Substitutions in a minibinder against a Flavobacteriales DUF7079 domain-containing protein

Target sequence: MKEEINIKERKPIWIVLSEFYLDTELQEHDFRYIAKIIINSPYSLEKVKEINVFEVFPVLQSNLLSVAGEWAGFNEEWLITEILSSLQNRNKLQELNIKAQFKIHKWMQKDYWEKIEQIYDQIKSGYH

Starting binder, 64 residues: QSALAIFVATLPRQFFDMVRRELEEIRRRDSSLSDEEFRELASKRYSEGGRILVEFLRENGLIQ

Here is the predicted structure of the unmutated complex.
């Protein structure tokens, strides 16, 4: 079943999630920014994690094999185009394969998500 | 031969290829890792990768 995606709402989430795939290590201010973008979005944290796994990871994980890598940020128009193309061509077997691959990749993102979730929970529970 | 059967037959190689790639990325990002530290990390990651593979296959009804 295909979800109808509101691009205007989804774009900020795609962009902040893409930062997980940069060659530079994220810092405390990055985690705060990402948490704030997620909180101000119409999506739950759980939904944002699903967007990461099924929409961003399949596009950007394959690009991590590049020698040069991306340090400053992915081109936004390219990212949106690639995500939409990937989703348009998605079938159930591809989804199963993505789930399998992400089971390993989540180790690379574990520390990032722990830091983001901590900030997210602090803000949600009464900001401070 | 079904696409699902091919997927199941190739999944172990794909899984451990993914583990290897993630370890190479860790080593690239952390130049301070000694060979011994990397070997210990790799041993733990491959062992956990194998456990996760079996769990994934069982969760999805692909093995007994």
């Amino acid at each position: 079943m295909k979800e109808e995606i509101n691009i205007k709402e989804r774009k900020p989430i795609w962009i902040v999630l893409s930062e997980f795939y940069l060659d530079t290590e994220l810092q405390e201010h990055d985690f705060r920014y990402i948490a704030k973008i997620i909180i101000n979005s119409p999506y739950s944290l759980e939904k944002v994690k699903e967007i990461n796994v099924f929409e961003v990871f399949p596009v950007l994980q394959s690009n991590l094999l590049s020698v040069a890598g991306e340090w400053a940020g992915f081109n936004e128009e390219w990212l949106i185009t690639e995500i939409l193309s990937s989703l348009q061509n998605r079938n159930k077997l591809q989804e199963l394969n993505i789930k399998a691959q992400f089971k390993i990749h989540k180790w690379m993102q574990k520390d990032y998500w722990e830091k983001i979730e901590q900030i997210y929970d602090q803000i949600k529970s009464g900001y401070h | 031969q079904s696409a699902l059967a091919i997927f199941v037959a190739t999944l172990p190689r794909q899984f451990f290829d993914m583990v290897r790639r993630e370890l190479e990325e860790i080593r690239r990002r952390d130049s301070s890792l000694s060979d011994e530290e990397f070997r210990e990390l790799a041993s733990k990651r491959y062992s956990e990768g194998g456990r996760i593979l079996v769990e994934f296959l069982r969760e999805n009804g692909l093995i007994q």

The site on this DUF7079 protein comprised a largely hydrophobic helical stretch from L93 to M108, a neighbouring patch around F57 and Q61, and an acidic loop containing D23. The binder faced it with two helices. All structures and effects on binding described here were computed, not measured.

The first mutant was G49->S, in binder helix 2, where glycine had grazed target I104 and W107. In silico, the substitution raised affinity, and it was kept. Serine only brushed I104, so contacts did not explain the gain; replacing a flexible glycine may have steadied the helix.

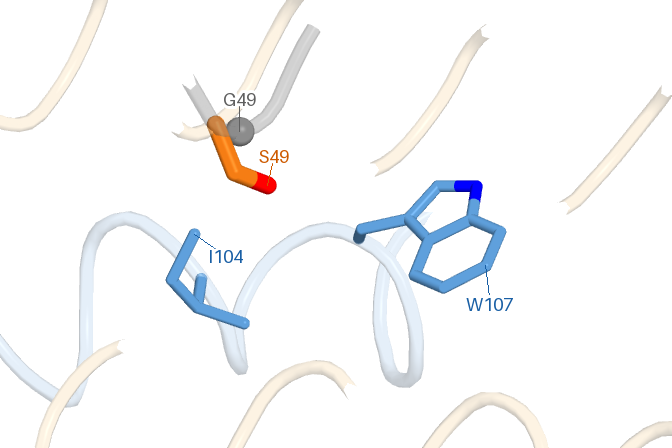
G49->S beside target I104 and W107, with the old side chain gray, the new one orange and target residues blue. Only one of the repeated predictions is pictured each time, with dashes for its possible hydrogen bonds; some don't hold up in repeat predictions, and the text doesn't count them.

F56->D replaced a helix 2 ring that lay against target L96, K99, A100 and K103. The predicted call was greatly reduced binding. No reliable bound arrangement emerged, probably because a small, charged group could not cover the nonpolar surface formed by leucine, alanine and the lysine stems.

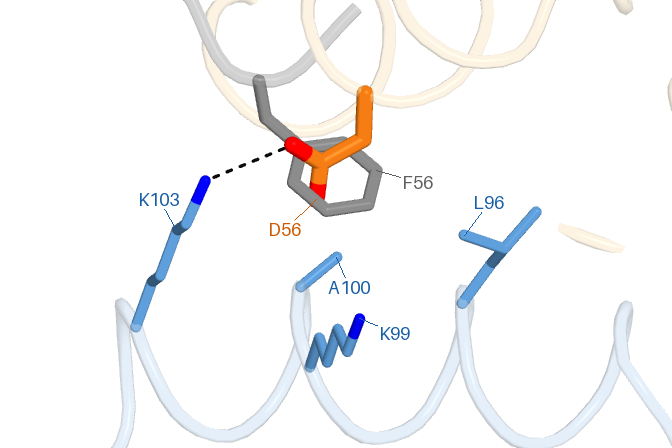
F56->D with target L96, K99, A100 and K103.

R29->E reversed the charge of a helix 1 residue that hydrogen-bonded to the backbone of target D23. The bottom line was poorer predicted binding. Glutamate made no lasting contact, presumably because it could not donate that bond and was repelled by the acidic loop.

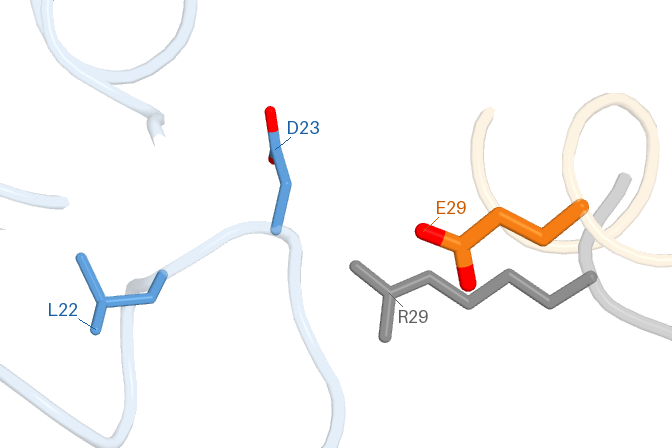
R29->E with target L22 and D23.

E25->K/D30->K changed a helix 1 glutamate resting on target L64 and a loop aspartate with no regular partner. This variant was predicted to bind more tightly than the running best, and both lysines were carried forward. Binder K25 lightly touched target Y21, L22, D23, L64 and M108, while K30 stayed free. Binder R28 gained a salt bridge to target D23, and binder Q14 and R29 gained hydrogen bonds. Added positive charge likely suited the acidic loop, though neither substitution was tested alone.

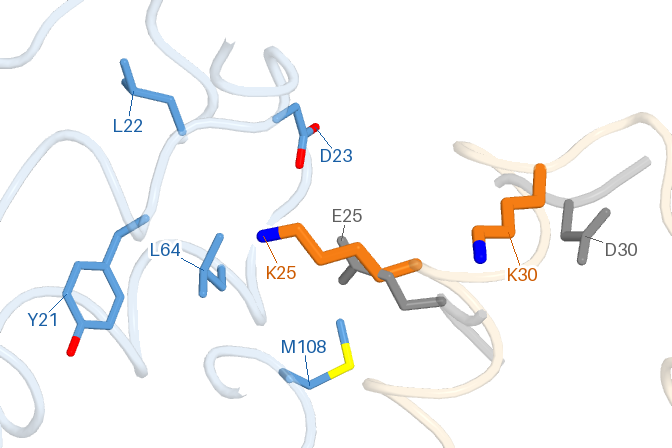
E25->K/D30->K with target Y21, L22, D23, L64 and M108.

F56->K returned to the ring covering target L96, K99, A100 and K103. With lysine introduced, predicted affinity fell sharply, and the binder's placement became uncertain. Since neither charge was tolerated, losing the hydrophobic ring seemed the common cause.

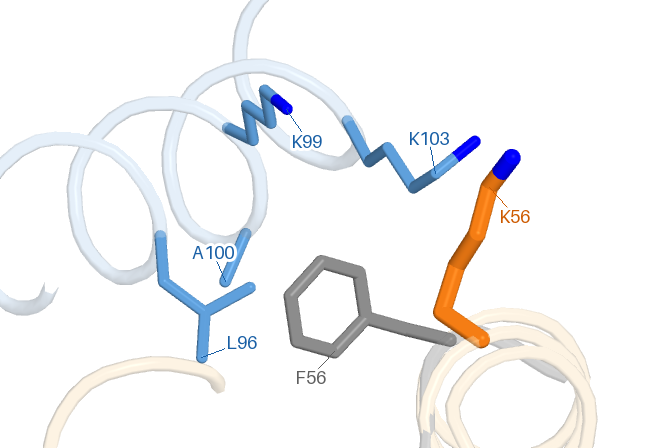
F56->K laid onto the earlier design's pose, with target L96, K99, A100 and K103.

R21->H/E22->R altered adjacent helix 1 residues that leaned on target L65 and M108, respectively. In silico, the pair lowered affinity severely. No dependable complex was obtained, leaving no contacts to interpret. A long cation may have fitted position 22 badly, but the two effects were not separated.

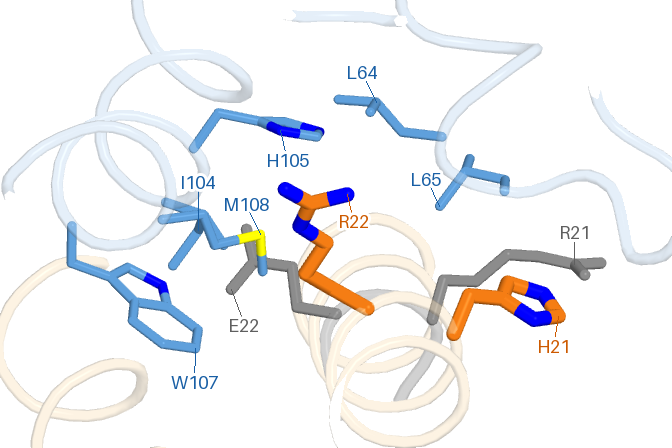
R21->H/E22->R with target L64, L65, I104, H105, W107 and M108.

E22->T changed just the glutamate lying against target M108. The predicted call was reduced binding. Threonine still met M108, but binder L11 lost target A100, and binder R45 lost its hydrogen bond to the target I104 backbone. Touching M108 was apparently not enough, and the missing carboxylate may have mattered.

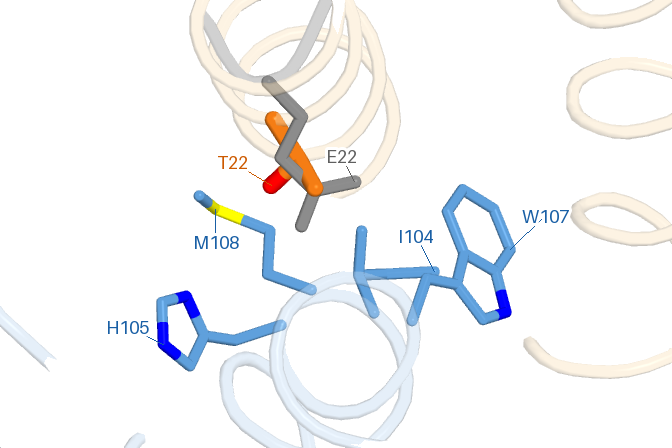
E22->T with target I104, H105, W107 and M108.

E22->D shortened the same M108-facing side chain by one carbon. The bottom line was much improved predicted binding, and this became the running best. Aspartate hydrogen-bonded to target Q61 and H105 while sitting against H105 and M108. Binder M18 gained packing on target Q61 and S62, and binder Q14 bonded to target N97. The shorter chain probably placed the carboxylate where both donors could reach it and let the helix settle closer.

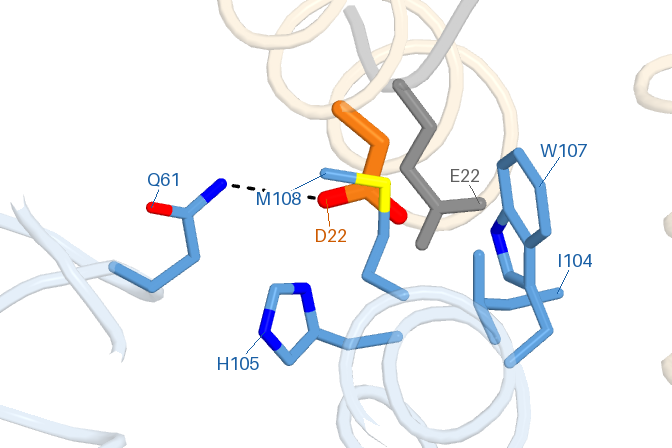
E22->D with target Q61, I104, H105, W107 and M108.

F15->M/R21->H replaced a helix 1 ring on target A100 and I104 and an arginine bonded to the target Q61 backbone. The variant was predicted to bind about as well as the running best and was not adopted. Methionine kept both contacts, suggesting that another hydrophobic residue could serve, while histidine only skimmed Q61. Tolerance of histidine here pointed toward E22->R as the trouble in the earlier pair.

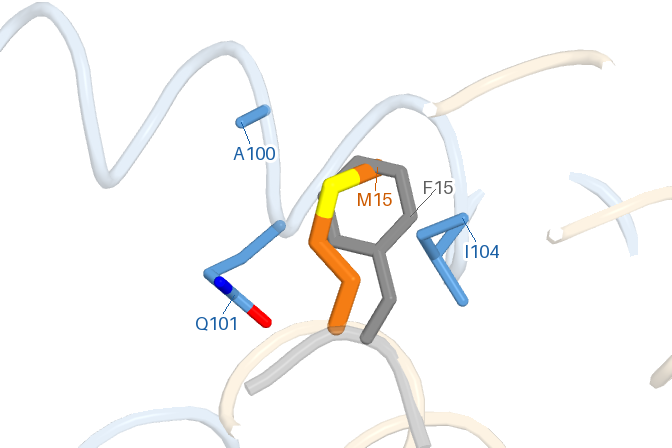
F15->M with target A100, Q101 and I104.

I52->Y enlarged a helix 2 residue nestled against target K103 and I104. With tyrosine introduced, predicted affinity dropped steeply. The ring retained I104 but lost K103, and binder M18 left target S62. Tyrosine probably fitted this space less well than compact isoleucine and shifted the binder.

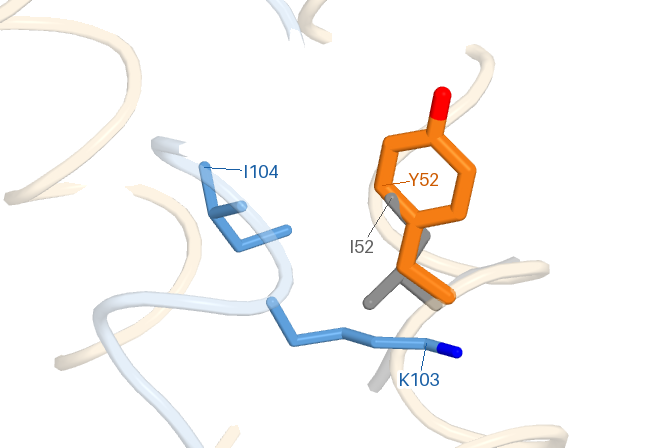
I52->Y with target K103 and I104.

D22->Q/R45->K replaced the aspartate bonded to target Q61 and H105, and a helix 2 arginine that lay on target W107 and bonded to the I104 backbone. In silico, the pair lowered affinity greatly. Glutamine kept the H105 bond but lost Q61, reaching toward I104 and W107. Lysine kept W107 without the backbone bond. Either loss could have contributed.

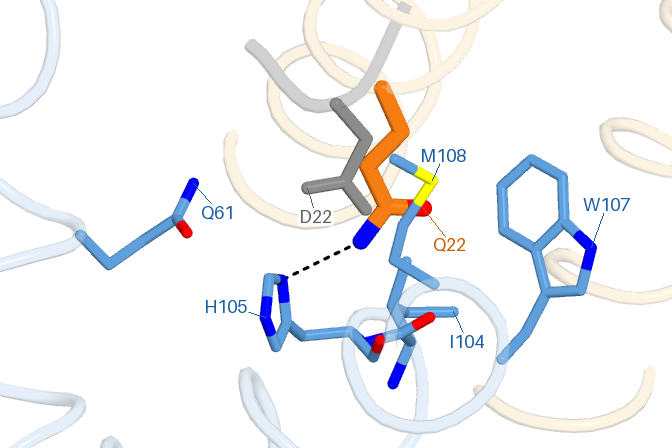
D22->Q with target Q61, I104, H105, W107 and M108.

F7->S/K25->L removed a helix 1 ring touching target L93, L96 and N97, along with a lysine that met the target's Y21 backbone, D23 and M108. The predicted call was essentially no change, and the running best stayed. Serine had no consistent partner, while leucine packed against target D23, L64 and M108. The old contacts may have been dispensable, or the new packing may have offset their loss.

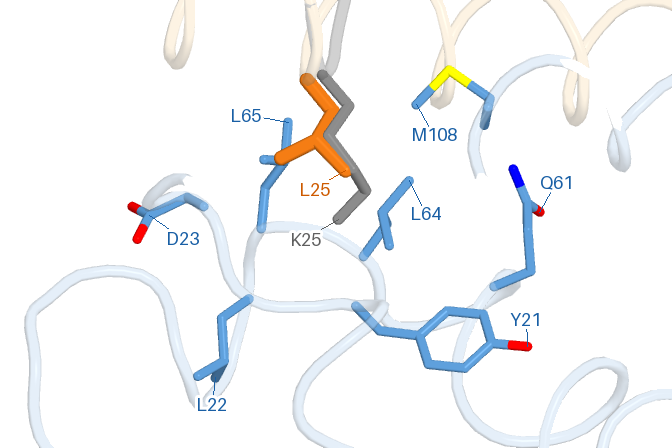
K25->L with target Y21, L22, D23, Q61, L64, L65 and M108.

L4->I/M18->Y changed two helix 1 residues, a leucine grazing target L93 and a methionine surrounded by target F57, Q61, S62, Q101, I104 and H105. The bottom line was poorer predicted binding. Isoleucine still grazed L93. Tyrosine bonded to the S62 backbone but lost F57, Q61 and H105, making its rigid ring the likelier, though unproven, cause.

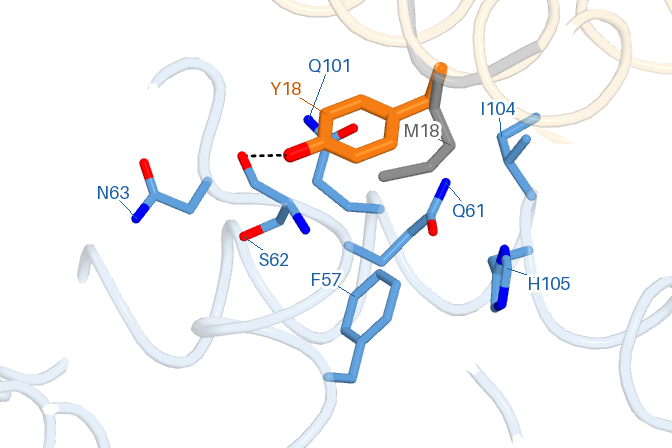
M18->Y with target F57, Q61, S62, N63, Q101, I104 and H105.

L4->K/R29->K changed that same peripheral leucine and the arginine that touched target D23 and bonded to the F20 and L22 backbones. The variant was predicted to bind less tightly than the running best. Binder K4 hardly met target L93. Binder K29 traded the backbone bonds for a salt bridge to target E25 and a hydrogen bond to Y112. Positive charge alone may not have replaced arginine's multiple donors, although L4->K could also have contributed.

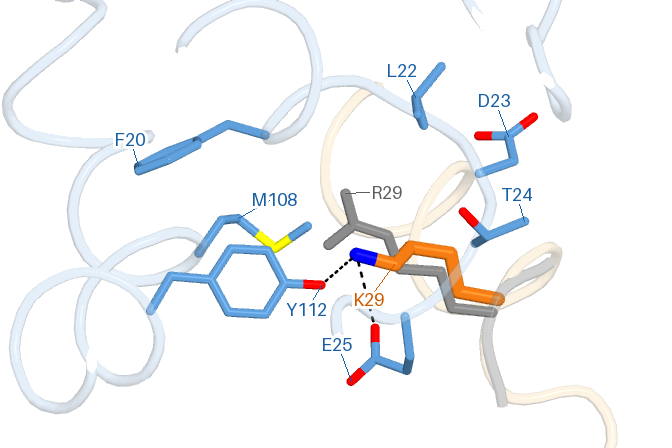
R29->K with target F20, L22, D23, T24, E25, M108 and Y112.

F15->Y/I52->D made two binder residues more polar, the first lying on target A100 and I104 and the second on K103 and I104. With both introduced, predicted affinity fell a long way. Each kept its neighbours, and tyrosine added target Q101. However, binder E59 lost its salt bridge to target K103, and binder R45 lost its backbone bond. Placing a charge against nonpolar I104 was a plausible cause, but was not tested alone.

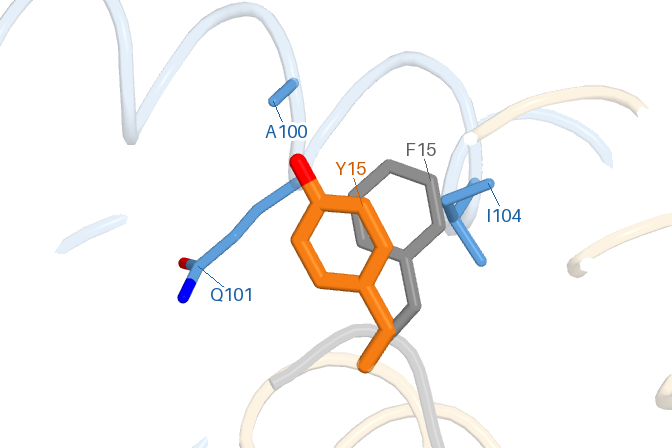
F15->Y with target A100, Q101 and I104.

D22->Q by itself replaced the carboxylate bonded to target Q61 and H105. In silico, it lowered affinity. Glutamine bonded to the target I104 backbone instead and rested on W107 and M108, while binder M18 lost target F57, Q61 and S62. This again suggested a preference for a short acid. The drop was smaller than with D22->Q/R45->K, implying that R45->K had added a penalty there.

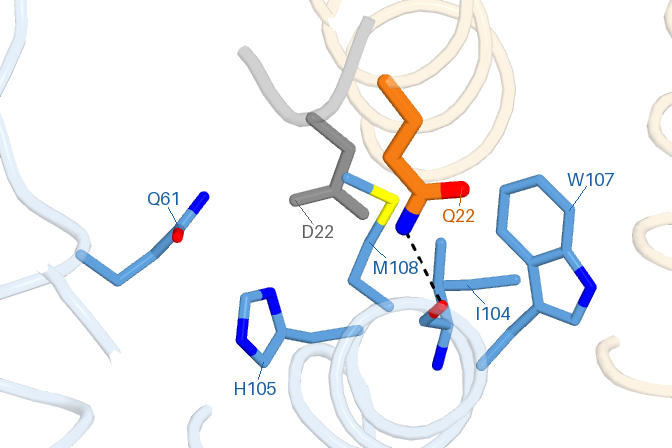
D22->Q with target Q61, I104, H105, W107 and M108.

The best design overall carried E22->D/E25->K/D30->K/G49->S. It was predicted to bind far better than the starting binder, with a confidently modelled interface in which binder K30 also formed a salt bridge with target E25.

Final binder: QSALAIFVATLPRQFFDMVRRDLEKIRRRKSSLSDEEFRELASKRYSESGRILVEFLRENGLIQ

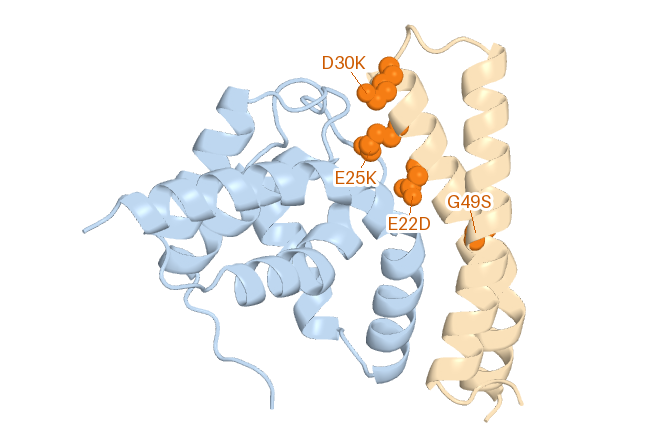
The whole final complex, with the target pale blue, the binder pale orange and side chains that differ from the start as orange spheres.

Overall, the predictions favored hydrophobic cover for the target's L96 to I104 surface, with phenylalanine at binder position 56, compact isoleucine at 52, and phenylalanine or methionine at 15. Flexible methionine appeared to suit binder position 18, among target F57, Q61 and H105. The clearest gain came from aspartate at binder position 22, bridging target Q61 and H105. Serine was preferred to glycine at binder position 49, and arginine appeared useful at 45, against target W107 and the I104 backbone. Facing the target's acidic loop, the predictions favored arginine at binder position 29 and lysines over the acidic pair at 25 and 30, although binder positions 7, 21 and 25 tolerated change in paired mutants. They argued against charge at binder position 56, tyrosine or probably an acid at 52, an acid at 29, longer or neutral side chains at 22 and, less certainly, tyrosine at 18.